The target was the plasmid stabilization system protein: MTRPWRLTRQAEESLTEIALWTYETFGPAQAEAYEAELLDCCERIAAGEAVTQGCDVLVPGAEGLRFARAGGHHVVFVEREGAVVVVDVVHQRMDLARRVRELGH

The starting design was an antibody Fv, numbered sequentially along each chain: VH: QVQLVQSGAEVKKPGASVKVSCKGSGYTFTGYGIHWVRQAPGQRLEWIGEIYPFTGKAYYNQKFKGRVTLTVDISASTAYMELSSLRSEDTAVYYCARNEGIRPFDDGMGVWGQGTLVTVSS VL: DVVMTQSPLSLPVTPGEPASISCRSSQSLLISKGTSDLNWYLQKPGQSPQLLIYGASNRFSGVPDRFSGSGSGTDFTLKISRVEAEDVGVYYCMQDFLSPDTFGQGTKVEIK

All structures and binding changes described here were predicted computationally, not measured.

The first step made light-chain L98I in CDR-L3, where the leucine rested against target L58 and L96. The model suggested that L98I left recognition of the target about the same, so the starting design remained the running best. The isoleucine kept target L58 and exchanged L96 for F67 and H74, while heavy-chain Y52 lost a hydrogen bond to target H91. This largely hydrophobic patch seemed to accept either aliphatic shape.

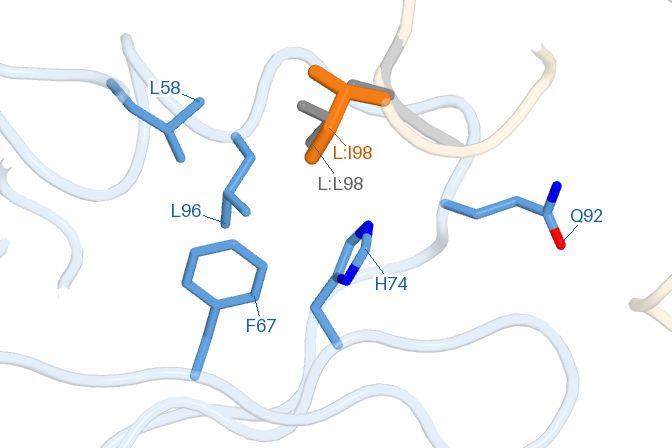
Light-chain L98I beside target L58, F67, H74 and L96, with the old side chain gray, the new one orange and target residues blue. Only one of the repeated predictions is pictured each time, with dashes for its possible hydrogen bonds; the text follows the consensus of the predictions, so the two can differ.

The next step, heavy-chain E50K, reversed the charge of a CDR-H2 glutamate that formed a salt bridge with target R93. The predicted binding verdict was much worse, and the mutation was dropped. The variant could not be placed on the target with confidence, so its contacts were unknown. Putting a positive charge next to an arginine probably turned attraction into repulsion.

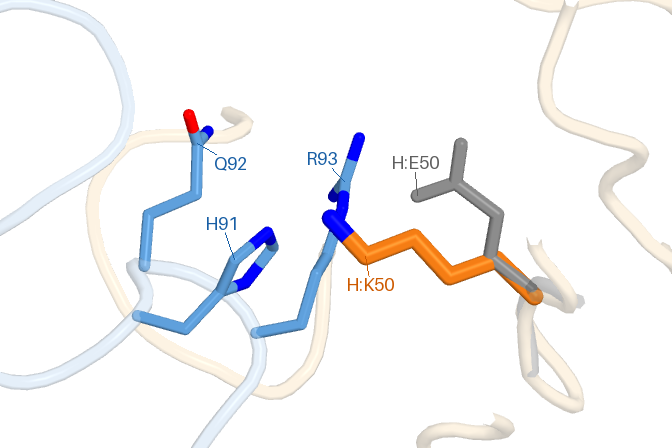
Heavy-chain E50K laid onto the earlier design's pose, near target H91, Q92 and R93.

Heavy-chain G101A added a methyl group to a CDR-H3 glycine that only grazed target F26. With G101A, computed binding came out about equal to the running best, which stayed as it was. The alanine made the same marginal contact, although heavy-chain P104 picked up target T22. There appeared to be room for the methyl but little for it to bury against.

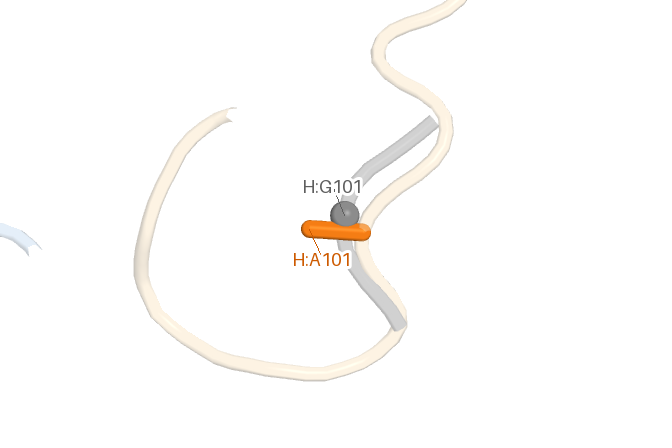
Heavy-chain G101A, with no target residue close enough to be drawn.

Heavy-chain F54K replaced a CDR-H2 phenylalanine that lay against target E24. F54K rendered the binder more potent in the prediction, and the variant became the running best. The lysine touched target E24 and T25 and hydrogen-bonded to the E24 backbone, while heavy-chain Y52 lost its hydrogen bond to target H91. A large aromatic ring was probably a poor match for this polar stretch of helix, so its removal may have mattered more than the new bond.

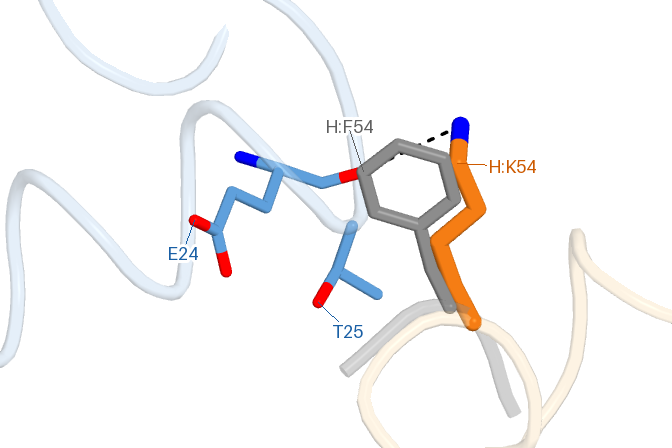
Heavy-chain F54K beside target E24 and T25.

Light-chain D101W put tryptophan in place of a CDR-L3 aspartate that was salt-bridged to target R93. The model suggested that D101W hindered recognition, and it was not kept. The indole lay against target Q92 and R93, but the salt bridge was gone, and heavy-chain E50 took over from heavy-chain W47 in packing against that arginine. Extra contact surface apparently could not make up for the missing charge.

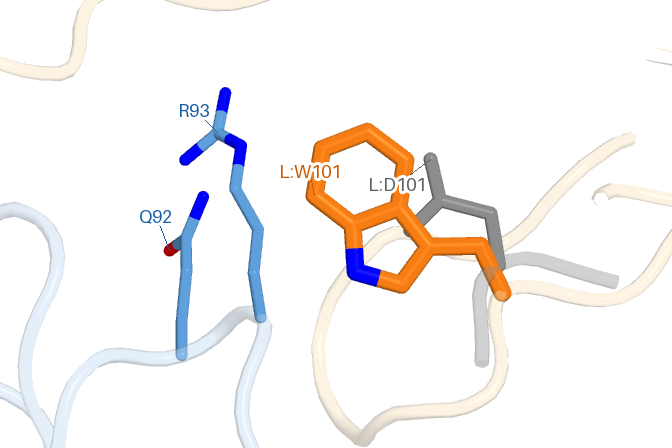
Light-chain D101W with target Q92 and R93.

Heavy-chain P104F changed a CDR-H3 proline nestled among target W21, F26 and Y34. The computed verdict on P104F was that binding worsened, so the proline stayed. The phenylalanine kept those neighbors and reached target T22 and H73 as well. Elsewhere, heavy-chain Q62, R103 and D106 gained contacts with target D95, Q30 and Q92, respectively. These additions did not explain the decline, which may have reflected the loss of proline's compact shape or its restraint on the loop.

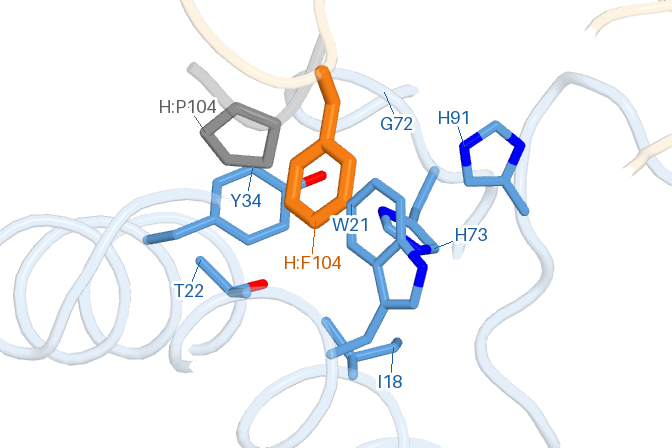
Heavy-chain P104F among target residues including W21, T22, Y34 and H73.

Heavy-chain E50A cut the glutamate that paired with target R93 down to a methyl group. With E50A, predicted binding came out far weaker than for the running best, and the mutation was set aside. Again the model found no reliable placement on the target. Since alanine brought no positive charge, losing the carboxylate was probably enough to account for both results at this position.

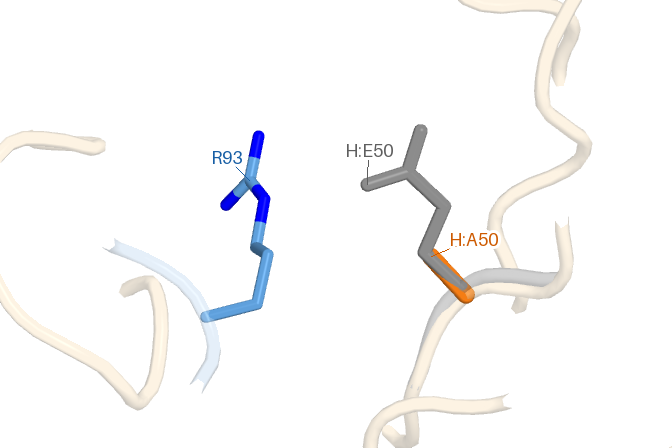
Heavy-chain E50A laid onto the earlier design's pose, beside target R93.

Heavy-chain I102P altered a CDR-H3 isoleucine that had only a glancing contact with target F26. I102P was predicted to render the binder far more potent, and it joined heavy-chain F54K in the running best. The backbone at the new proline hydrogen-bonded to target Q30, and heavy-chain Y52 gained contact with target F26. Proline restricts backbone rotation, so it may have held the loop in a shape suited to this helical surface.

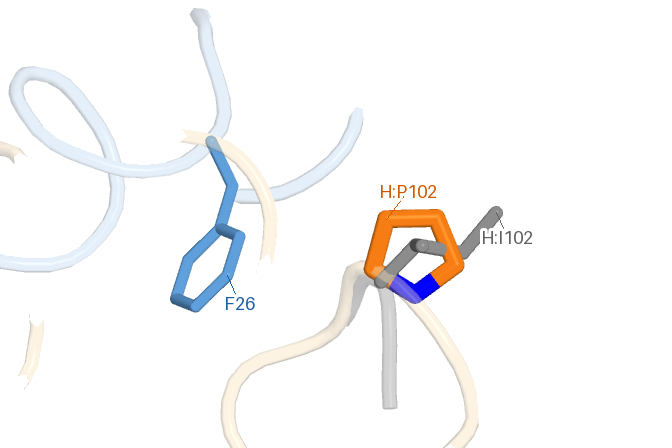
Heavy-chain I102P near target F26.

Heavy-chain P104G removed the proline ring that by then sat against target W21, T22, F26 and Y34. The model suggested that P104G impaired recognition, and the running best was unchanged. The glycine merely brushed target F26. Heavy-chain Y52 lost its contact with that residue and heavy-chain D106 lost its salt bridge to target R93, although heavy-chain R103 gained one to target E37. Glycine likely both left the aromatic patch unfilled and loosened the loop.

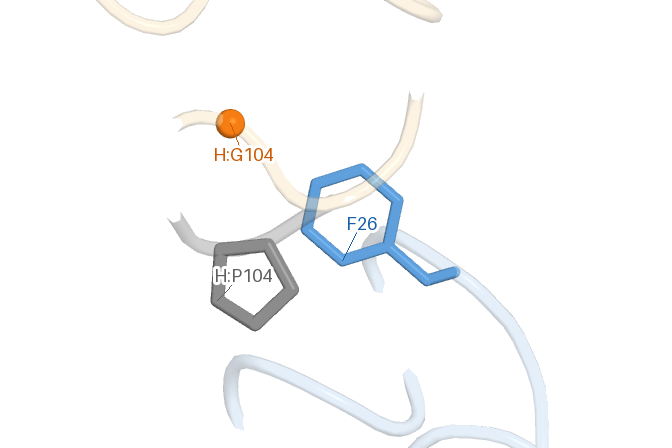
Heavy-chain P104G near target F26, with the old binder laid onto the new pose.

Heavy-chain Y52N swapped a CDR-H2 tyrosine, which leaned on target W21 and F26, for a small polar residue. The modelled verdict was a large loss of binding, and the tyrosine was retained. The asparagine hardly reached target W21, while heavy-chain T55 and P104 lost their contacts with target E24 and T22, respectively. The ring probably covered the target's aromatic surface and helped seat the neighboring binder residues.

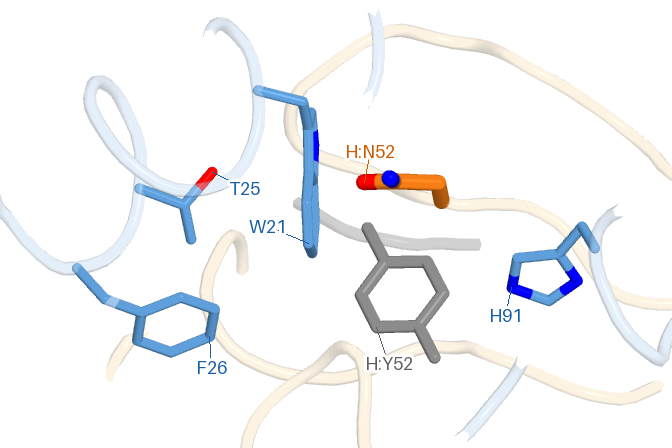
Heavy-chain Y52N with target W21, T25, F26 and H91.

Light-chain I31T changed a CDR-L1 isoleucine that lay along target R69. With I31T, computed binding came out far stronger than for the running best, and the mutation was carried forward. The threonine still touched target R69, and the new contacts appeared next door, where light-chain S32 formed hydrogen bonds with target R44 and a backbone-to-backbone bond with target V51. A smaller, more polar side chain may have let the loop settle closer to this arginine-bearing surface.

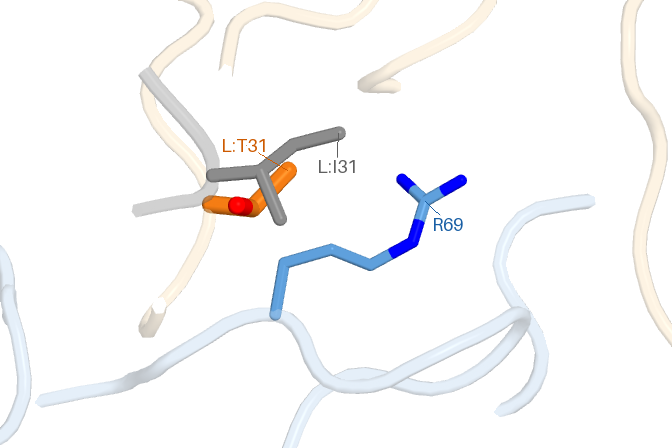
Light-chain I31T beside target R69.

Heavy-chain K54P replaced the lysine that touched target T25 and hydrogen-bonded to the backbone of target E24. In the prediction, K54P rendered the binder neither clearly more nor less potent, so the lysine stayed. The proline kept the T25 contact without the hydrogen bond. This supported the idea that the earlier gain owed little to lysine's charge or its bond.

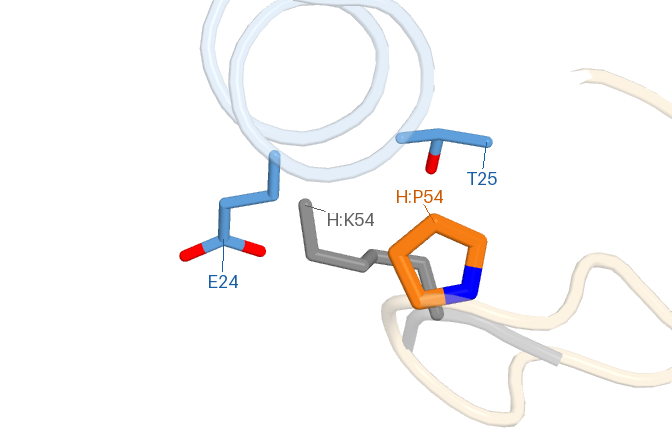
Heavy-chain K54P with target E24 and T25.

Heavy-chain K54S put a short polar residue in place of the same lysine, next to target E24 and T25. The model suggested that K54S had little effect on recognition, and it was not adopted. The serine touched and hydrogen-bonded to target T25, while contact with target F26 passed from heavy-chain Y52 to heavy-chain P102. Lysine, proline and serine all reached T25 and all lacked a bulky aromatic ring, which may explain their similar results.

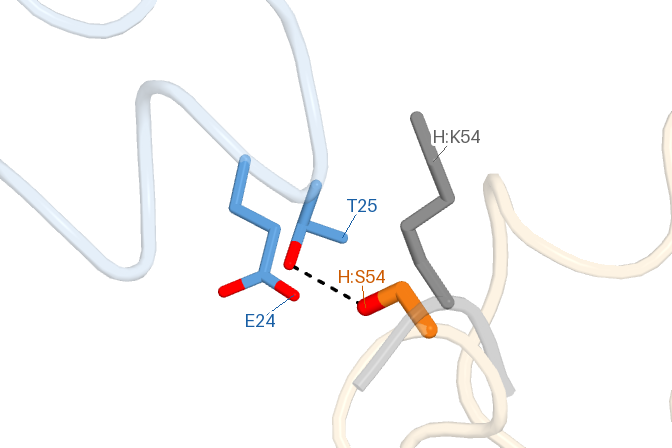
Heavy-chain K54S next to target E24 and T25.

Light-chain D101E lengthened the aspartate that paired with target R93 by a methylene group. The predicted binding verdict was steady, and the aspartate was kept. The glutamate preserved the salt bridge and also lay against the arginine, which gained a further salt bridge from light-chain D96. Taken with the tryptophan variant, this suggested that negative charge mattered more here than exact reach.

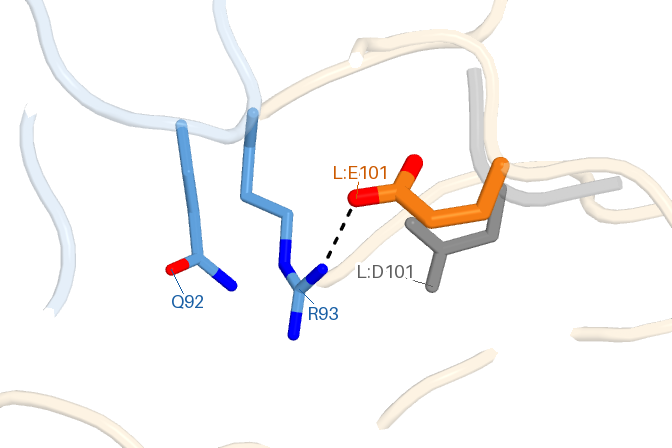
Light-chain D101E beside target Q92 and R93.

Light-chain S32E introduced an acid at the CDR-L1 serine that hydrogen-bonded to target R44 and to the backbones of target V51 and R69. With S32E, modelled binding came out about level with the running best, which kept its serine. The glutamate formed a salt bridge with target R44, touched C41, R69 and A70, and preserved the backbone-to-backbone bonds. That shared backbone pairing may have been the important feature, with the new contacts only offsetting the serine's other hydrogen bonds.

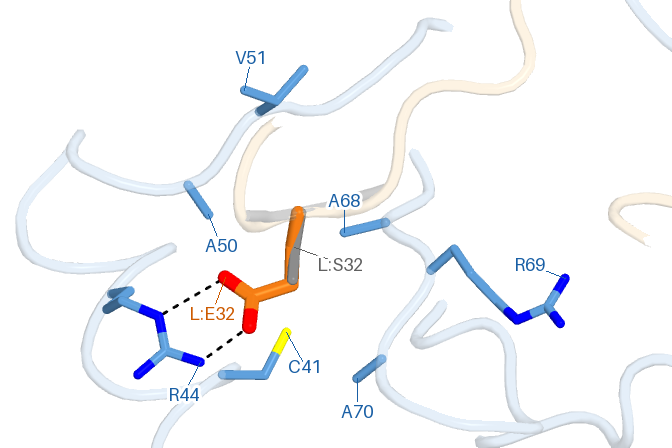
Light-chain S32E among target residues including C41, R44, V51, R69 and A70.

Heavy-chain P104R placed a long, charged side chain where the proline met target W21, T22, F26 and Y34. P104R was predicted to render the binder less potent and was discarded. The arginine found no lasting contact with the target. Since aromatic, minimal and charged replacements had all fared worse, the site seemed to favor proline's combination of compact nonpolar packing and a constrained backbone.

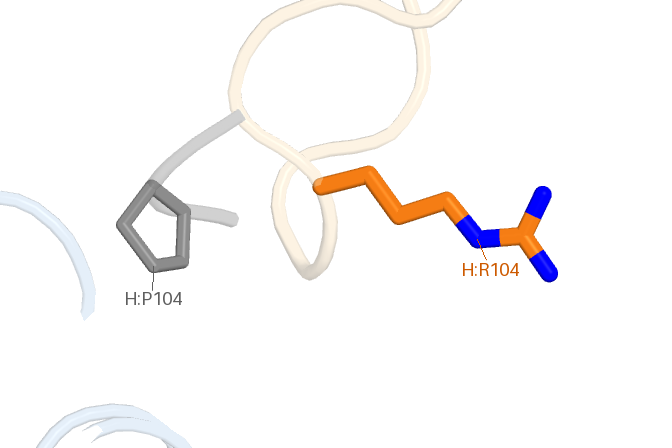
Heavy-chain P104R, with the old binder laid onto the new pose and no target residue close enough to be drawn.

Heavy-chain D106W exchanged a CDR-H3 aspartate, also salt-bridged to target R93, for tryptophan. The model suggested that D106W left recognition essentially unchanged, and the running best stood. The tryptophan did not engage the target consistently, and heavy-chain P104 lost contact with target W21. The contacts did not explain why these losses were tolerated, but this salt bridge appeared less important than the others to R93.

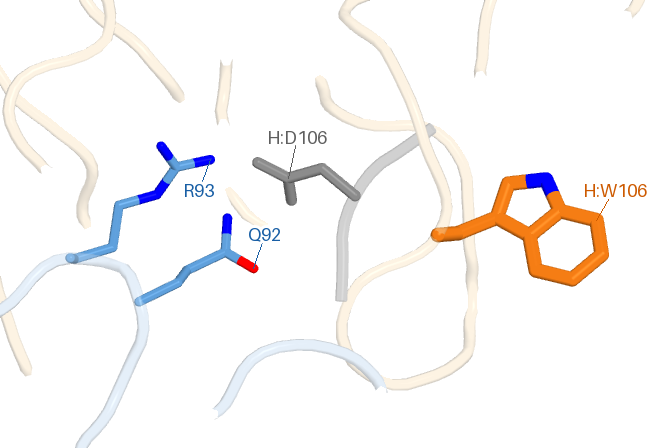
Heavy-chain D106W near target Q92 and R93.

Heavy-chain T55I changed a CDR-H2 threonine that only skimmed target W21, E24 and T25. The computed verdict on T55I was that binding held steady, and the mutation was not carried forward. The isoleucine made firmer contact with target W21, but the added nonpolar packing was probably too modest to matter.

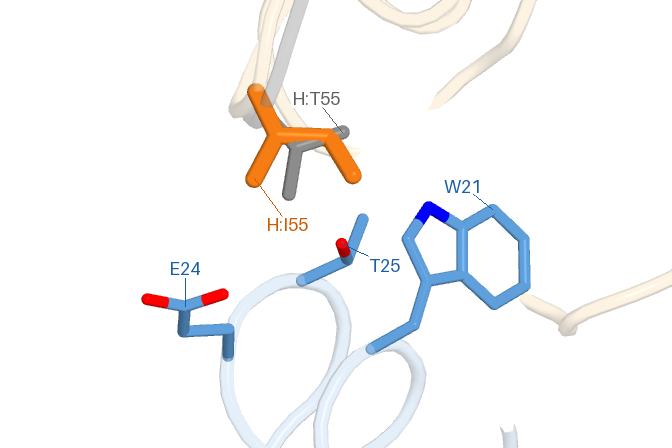
Heavy-chain T55I with target W21, E24 and T25.

The best design of the series carried heavy-chain F54K, heavy-chain I102P and light-chain I31T. It was predicted to bind far better than the starting design, and its interface was modelled with confidence.

Its sequence was: VH: QVQLVQSGAEVKKPGASVKVSCKGSGYTFTGYGIHWVRQAPGQRLEWIGEIYPKTGKAYYNQKFKGRVTLTVDISASTAYMELSSLRSEDTAVYYCARNEGPRPFDDGMGVWGQGTLVTVSS VL: DVVMTQSPLSLPVTPGEPASISCRSSQSLLTSKGTSDLNWYLQKPGQSPQLLIYGASNRFSGVPDRFSGSGSGTDFTLKISRVEAEDVGVYYCMQDFLSPDTFGQGTKVEIK

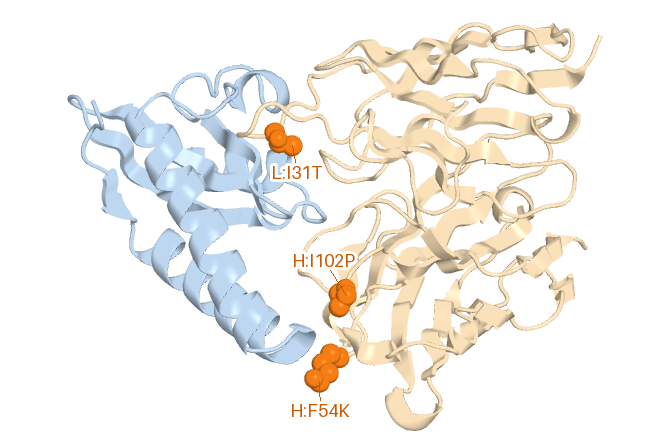
The whole final complex, with the target pale blue, the binder pale orange and the side chains that differ from the start shown as orange spheres.

Overall, the predictions favored a binder that met target R93 with acidic side chains. Heavy-chain E50 was the most sensitive of these positions, light-chain position 101 accepted either aspartate or glutamate, and heavy-chain D106 could be replaced without a clear cost. Against the aromatic patch of target W21, F26 and Y34, they favored the ring of heavy-chain Y52 and the compact heavy-chain P104, with another proline at heavy-chain position 102 that probably shaped the loop. Near target R44, V51 and R69, they preferred threonine to isoleucine at light-chain position 31, followed by serine or glutamate whose backbone paired with the target's. Heavy-chain Y59 and F105 and light-chain D37, F97 and S99 also lined the modelled interface, but their contributions were untested.

There was latitude at heavy-chain position 54, where lysine, proline and serine were comparable, and for the modest substitutions tried at heavy-chain positions 55 and 101 and light-chain position 98. The predictions argued against removing the negative charge at heavy-chain E50 or light-chain D101, shrinking heavy-chain Y52, replacing heavy-chain P104, or setting a phenylalanine against target E24. They did not reliably reward added contacts, and the largest predicted gains came from mutations accompanied by new hydrogen bonds from the binder's loop backbones.